# Reading a nanobody interface, mutation by mutation

A tyrosine sits among acidic and hydrophobic neighbours on a loop of our target, a bacterial dinitrogenase iron-molybdenum cofactor biosynthesis domain-containing protein.

The target: MLAIPVDIEYLSARSSHLFGNASVFALYDEKEDAFDFRDNPGCGNGIKTAEALIAWKVKKVTYAFLGDGPFKTMIDNGIDVYHIGKERMPLSKIVEGLKANRFIRVDPSNASEYLDPGTASGDCQCGCSHA

The starting nanobody: QVQLQESGGGLVQAGDSLRLSCAASGRTFSIHVLGWFRQAPGKEREFVAGIRWSDDRLHYADFVKGRFTISRDNVKNTVYLQMNSLKPEDTAVYYCAAMLVLRIGGRTLYADYWGQGTQVTVSS

Folding the sequences together gives this model.
Amino acid sequence: MLAIPVDIEYLSARSSHLFGNASVFALYDEKEDAFDFRDNPGCGNGIKTAEALIAWKVKKVTYAFLGDGPFKTMIDNGIDVYHIGKERMPLSKIVEGLKANRFIRVDPSNASEYLDPGTASGDCQCGCSHA
Amino acid sequence: QVQLQESGGGLVQAGDSLRLSCAASGRTFSIHVLGWFRQAPGKEREFVAGIRWSDDRLHYADFVKGRFTISRDNVKNTVYLQMNSLKPEDTAVYYCAAMLVLRIGGRTLYADYWGQGTQVTVSS
């Protein structure tokens, strides 16, 4: 099962820049070739978000921005972490790119190059807040 | 099946306001999210704004920056997009879009459904 942070539940949506502040994850079942969507019960906290992915038995995750804490939590629990770049990417392109091995798999040996928590970039910080 | 009918598009000048409407009919109980995408000439379709139907959670694309407001009329199954301070770069076909949750044979399926679109043209 592949987890992709999203801002809203459309199949035509693009990935979120957020991880711990993403309100929703798209979950792709590789066996069924199908998406599900789940609210992030750890929204507001990157480590609690990583714990939610572990509880969902996620095996792969993609990210644009990710901090050290949630990264370590996921790696320590056997989740493969993929950096997709810093563009908002259509879900279909993420699945296609992952099947084609086009994304960087991040592990402790390269994490200093690819992890960026992203809070200073002007990204929306309101994913977990409701109006 | 869900039918989505947009209205309210047109030609306006920069700085003007416009209000789009989308009326949903048919199997509206299956609607999970209802909102708007847009597609400018030569560009990919992009999300604008949406409402999650179960709890009225709102989400806006970054480029909206408070200029657009999405709202709903629960009685009419209608969503509105109030567009203020329009700019030439807002020129696009605006599509109403629904994300449906379908339960078929014990499976849950998700599908995006689209209206026909309404043209918004903002002249300088």

Every structure here is predicted, and every effect reflects a computed interface score rather than a measurement. Numbering is sequential along each chain, not by an antibody scheme.

That tyrosine, target Tyr10, meets the nanobody's CDR1, CDR3 and framework. All mutations are in the nanobody, and each mutant is made from and compared with the reference, the best design so far.

## Tryptophan in place of Ala111

Ala111 in CDR3 only grazes target Leu11. What does a large ring do here? The mutant scores far below the reference. Tryptophan still only grazes Leu11, and elsewhere nanobody His59 loses target Asp7 while nanobody Arg57 gains a salt bridge to target Asp39. The rigid bulk may be hard to accommodate.

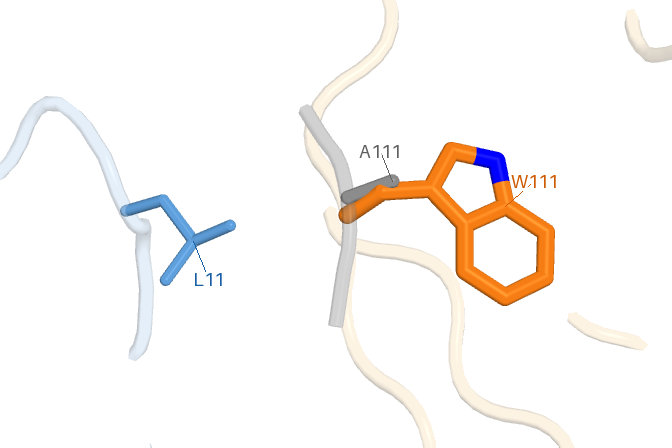
Tryptophan (orange) in place of Ala111 (gray), with target Leu11 (blue). These views use one predicted model apiece and draw its polar contacts as dashes; the discussion ignores those that don't recur across predictions.

## Lysine in place of Met99

Met99 in CDR3 lies against target Glu9 and Tyr10. Can a positive charge serve there? The predicted loss is large. No reliable binding arrangement emerges, perhaps because covering the tyrosine takes an uncharged side chain.

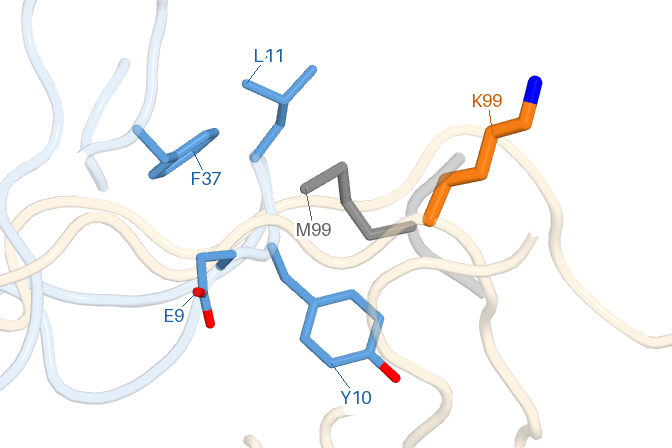
Lysine in place of Met99, laid onto the reference pose, with target Glu9 and Tyr10.

## Proline in place of Arg103

Arg103 in CDR3 makes no lasting target contact. Does proline matter here? The score falls far below the reference, and the complex becomes uncertain. Contacts do not explain this; proline may distort the loop.

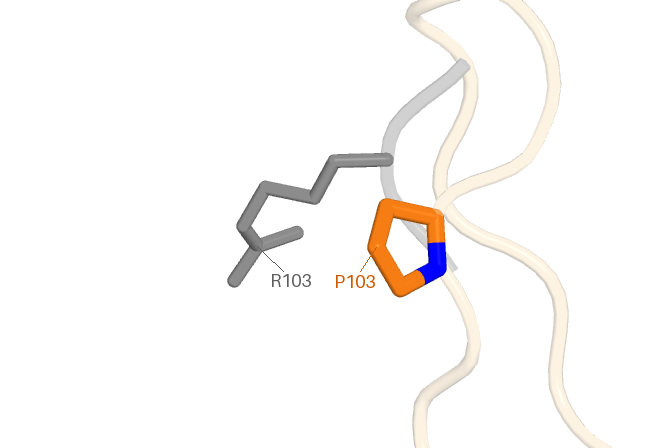
Proline in place of Arg103, with no target residue near enough to draw.

## Serine in place of Val33

Val33 in CDR1 touches target Ile8, Glu9 and Tyr10. How does a small polar residue fare? It brings a predicted loss. Serine keeps only Tyr10, which nanobody Phe47 no longer touches, suggesting that valine's branched shape fits better.

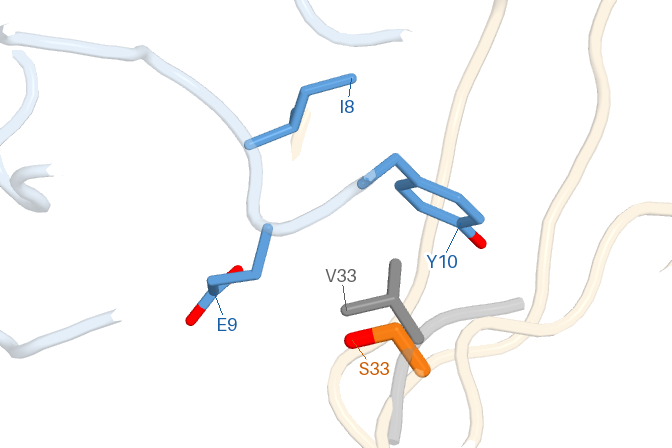
Serine in place of Val33, with target Ile8, Glu9 and Tyr10.

## Aspartate in place of Met99

What if Met99, against target Glu9 and Tyr10, becomes acidic? This mutant scores far below the reference and cannot be placed reliably. Glu9 may repel it, but since both charges lose, the missing hydrophobic cover is the likelier shared cause.

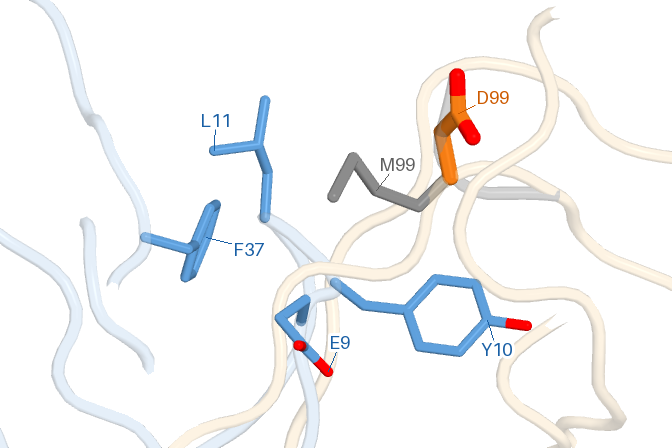
Aspartate in place of Met99, laid onto the reference pose, with target Glu9 and Tyr10.

## Isoleucine in place of Gly35

The backbone of Gly35 in CDR1 hydrogen-bonds to target Tyr10. What comes of adding a side chain? A large predicted loss follows, with no dependable docking. Isoleucine probably fills space that the tyrosine needs.

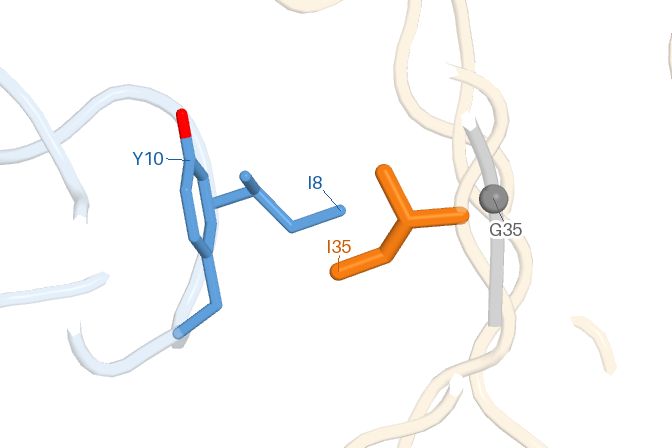
Isoleucine in place of Gly35, with target Ile8 and Tyr10.

## Methionine in place of Asp112

Asp112 in CDR3 contacts target Tyr10 and Leu11, and hydrogen-bonds to the target's Leu11 and Ser12 backbone and Ser12 side chain. Can a nonpolar residue substitute? It scores below the reference. The nanobody docks differently and methionine keeps only Leu11, probably because it cannot supply those hydrogen bonds.

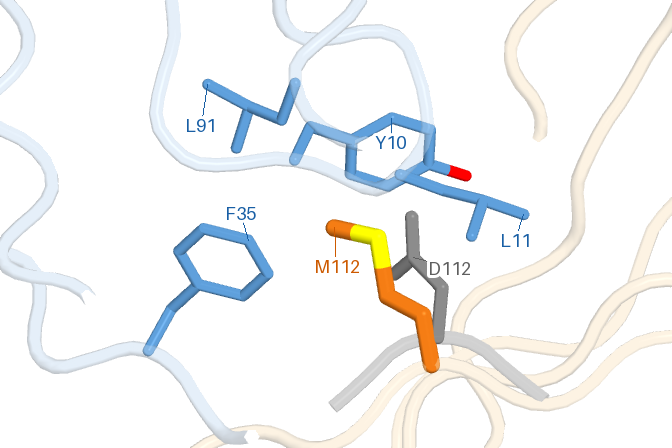
Methionine in place of Asp112, the old binder laid onto the new pose, with target Tyr10, Leu11, Phe35 and Leu91.

## Glutamate in place of His32

His32 in CDR1 rests against target Glu9 and hydrogen-bonds to it. What does an acid do here? The mutant lands far below the reference. Glutamate holds no lasting contact, plausibly because the two acids repel.

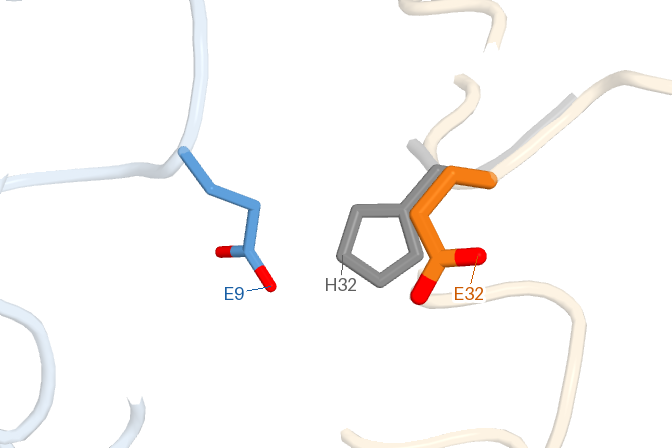
Glutamate in place of His32, with target Glu9.

## Lysine in place of Ala111

Ala111 just brushes target Leu11. What about a flexible, charged side chain? This is a predicted gain, and the mutant becomes the reference. Lysine also just brushes Leu11, so contacts offer no explanation. Unlike tryptophan, it may bend easily toward solvent, and its charge may suit this acidic site.

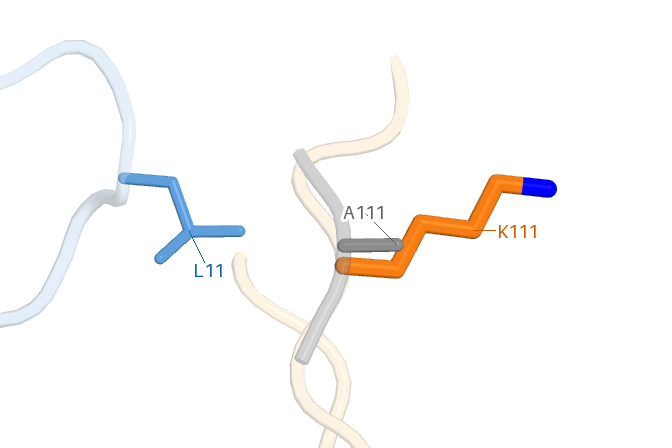
Lysine in place of Ala111, with target Leu11.

## Tyrosine in place of Ala97

Ala97 in CDR3 sits against target Tyr10 and hydrogen-bonds to it through the backbone. How does a second ring fare? It scores far below the reference, with no trustworthy placement. The two tyrosines probably compete for one space.

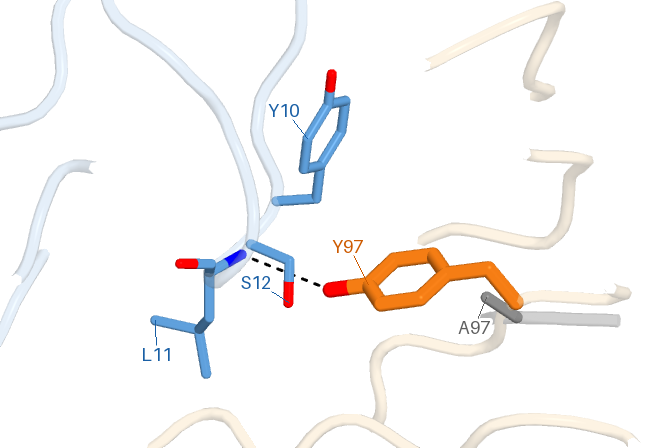
Tyrosine in place of Ala97, with target Tyr10, Leu11 and Ser12.

## Histidine in place of Arg57

Arg57 in CDR2 hydrogen-bonds to target Ser23. Can histidine do that job? The result is a predicted loss. Histidine merely skims target Ser23, Gly127 and Ser129, presumably lacking arginine's reach and charge.

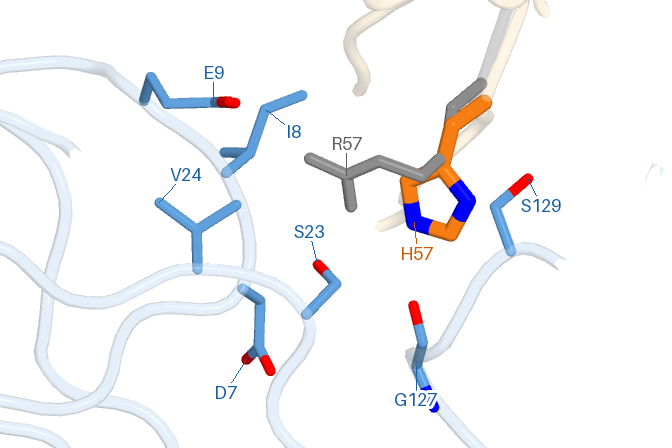
Histidine in place of Arg57, with target Ser23, Gly127 and Ser129.

## Tyrosine in place of Val33

What if Val33, beside target Ile8, Glu9 and Tyr10, turns aromatic? The score drops far below the reference. Tyrosine keeps Glu9 and Tyr10 but loses Ile8, and nanobody Phe37 and Trp114 lose target Ser12. The ring may push the target loop off the framework.

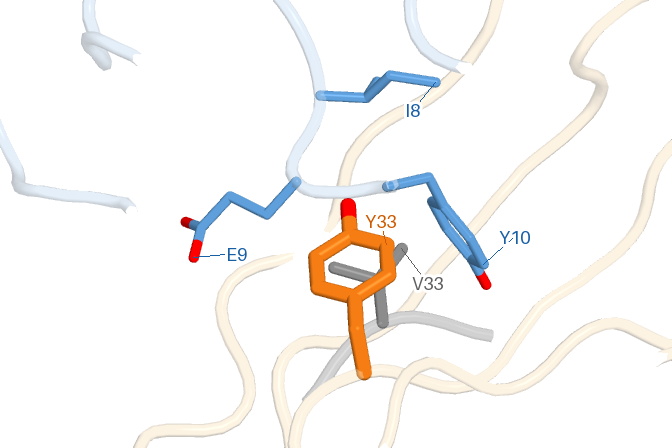
Tyrosine in place of Val33, with target Ile8, Glu9 and Tyr10.

## Tryptophan in place of Leu34

Leu34 in CDR1 scarcely meets target Tyr10. What does more bulk bring? It brings a large predicted loss. Tryptophan finds no stable contact, the nanobody shifts, and its His32 loses the hydrogen bond to target Glu9. This position usually faces the nanobody's core, so bulk may deform the binding surface from within.

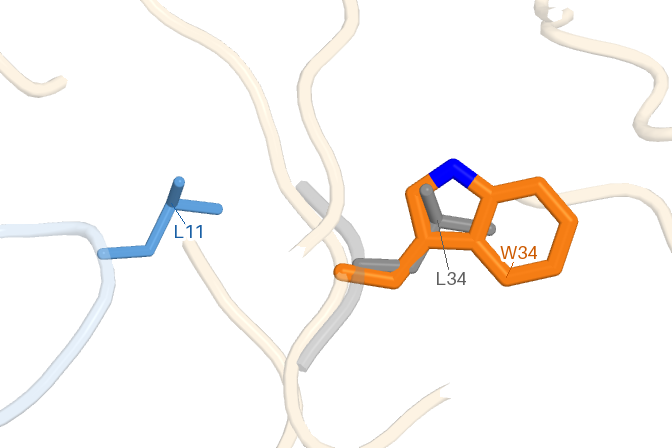
Tryptophan in place of Leu34, the old binder laid onto the new pose, with target Leu11.

## Lysine in place of Arg57

Can another positive residue stand in for Arg57 and its hydrogen bond to target Ser23? The mutant scores below the reference. Lysine keeps that bond and touches target Gly127, so contacts leave the loss unexplained. Arginine's broad guanidinium group may matter beyond its charge.

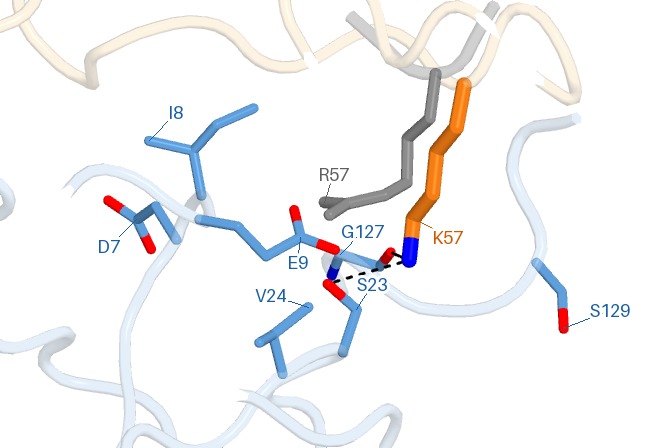
Lysine in place of Arg57, with target Ser23 and Gly127.

## Glycine in place of Arg57

And if Arg57, the partner of target Ser23, has its side chain removed? Here the predicted loss is large, and the docking is unresolved. Glycine offers no reach and may also loosen CDR2.

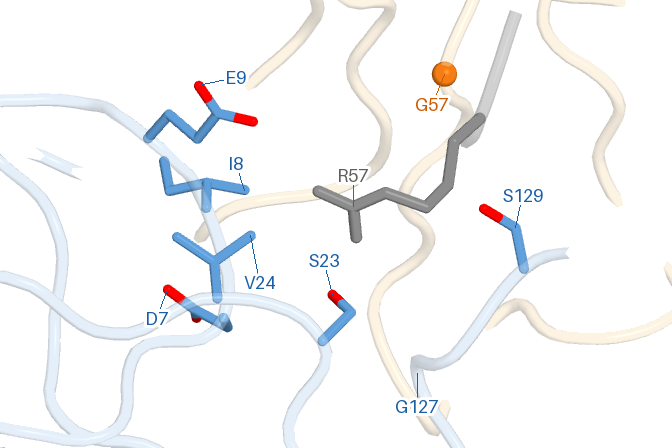
Glycine in place of Arg57, with target Asp7, Glu9 and Ser23.

## Tryptophan in place of Val33

Val33 meets target Ile8, Glu9 and Tyr10. How does the largest side chain fare? It scores far below the reference. Tryptophan keeps only Tyr10 and the nanobody shifts, gaining CDR3 contacts but losing the hydrogen bonds from its His32 and Gly35. Taken with serine and tyrosine, this suggests a space sized for valine.

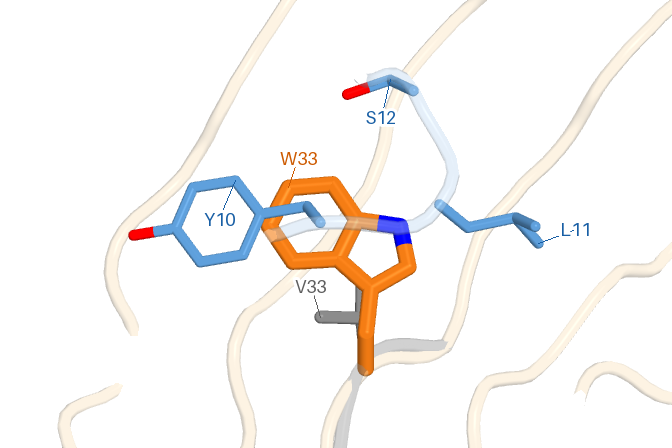
Tryptophan in place of Val33, the old binder laid onto the new pose, with target Tyr10, Leu11 and Ser12.

## Glutamine in place of Asp112

Asp112 touches target Tyr10 and Leu11 and hydrogen-bonds to target Leu11 and Ser12. What does a longer, neutral amide do? The mutant scores above the reference and replaces it, carrying Lys111 along.

Glutamine preserves all those contacts. Elsewhere, nanobody Arg57 gains a salt bridge to target Asp39 and nanobody His59 a hydrogen bond to the target's Asp7 backbone, though nanobody Val33 loses target Ile8 and Glu9. Shedding a negative charge near an acidic site probably helps, provided the hydrogen bonds survive, as they do not with methionine.

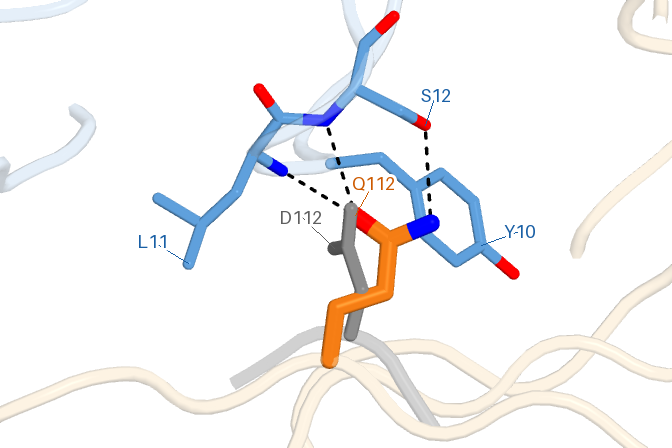
Glutamine in place of Asp112, with target Tyr10, Leu11 and Ser12.

## Aspartate in place of Gly35

Gly35 hydrogen-bonds to target Tyr10 through its backbone. Can a polar side chain join in? The predicted loss is large, and no convincing complex forms. As with isoleucine, crowding is the likely cause, and burying a charge may add to it.

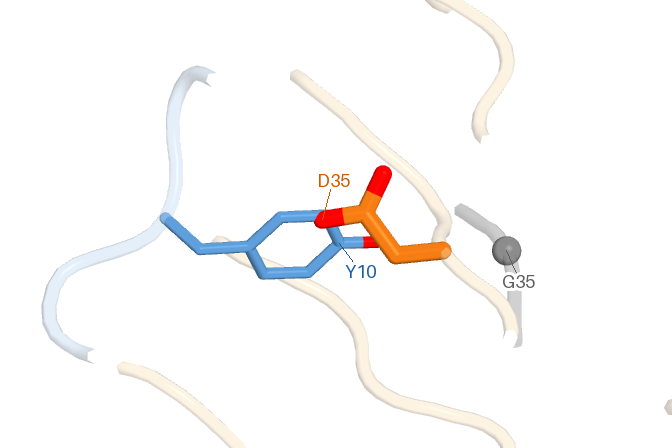
Aspartate in place of Gly35, laid onto the reference pose, with target Tyr10.

## Lysine in place of Ala111 with glutamine in place of Asp112

The best design carries these two mutations and scores far above the start, with a confidently predicted interface.

Its sequence: QVQLQESGGGLVQAGDSLRLSCAASGRTFSIHVLGWFRQAPGKEREFVAGIRWSDDRLHYADFVKGRFTISRDNVKNTVYLQMNSLKPEDTAVYYCAAMLVLRIGGRTLYKQYWGQGTQVTVSS

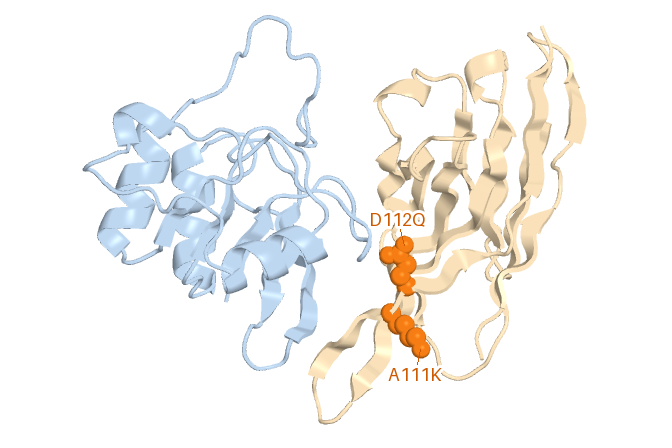
The final complex, target pale blue and nanobody pale orange, with nanobody Lys111 and Gln112 as orange spheres.

So what does this target want from a binder? The predictions favor a close-fitting pocket for target Tyr10. On the nanobody, that means small residues at Gly35 and Ala97, a compact hydrophobic Val33 and an uncharged Met99, with Phe37 and Phe47 completing the lining.

Around the pocket, they favor polar partners: nanobody Gln112 for target Leu11 and Ser12, nanobody His32 for target Glu9, and nanobody Arg57 for target Asp39. Lysine is preferred at nanobody position 111, on the rim. The nanobody's Glu44, Arg52 and Arg107 form further modelled salt bridges, although no mutant tests them.

The predictions disfavor bulk at nanobody positions 33, 34, 35 and 97, tryptophan at 111, either charge at 99, acids at 32 and 35, and proline at 103. They also argue against trading Val33 for a small polar residue, replacing Arg57, or giving up the hydrogen bonds at 112.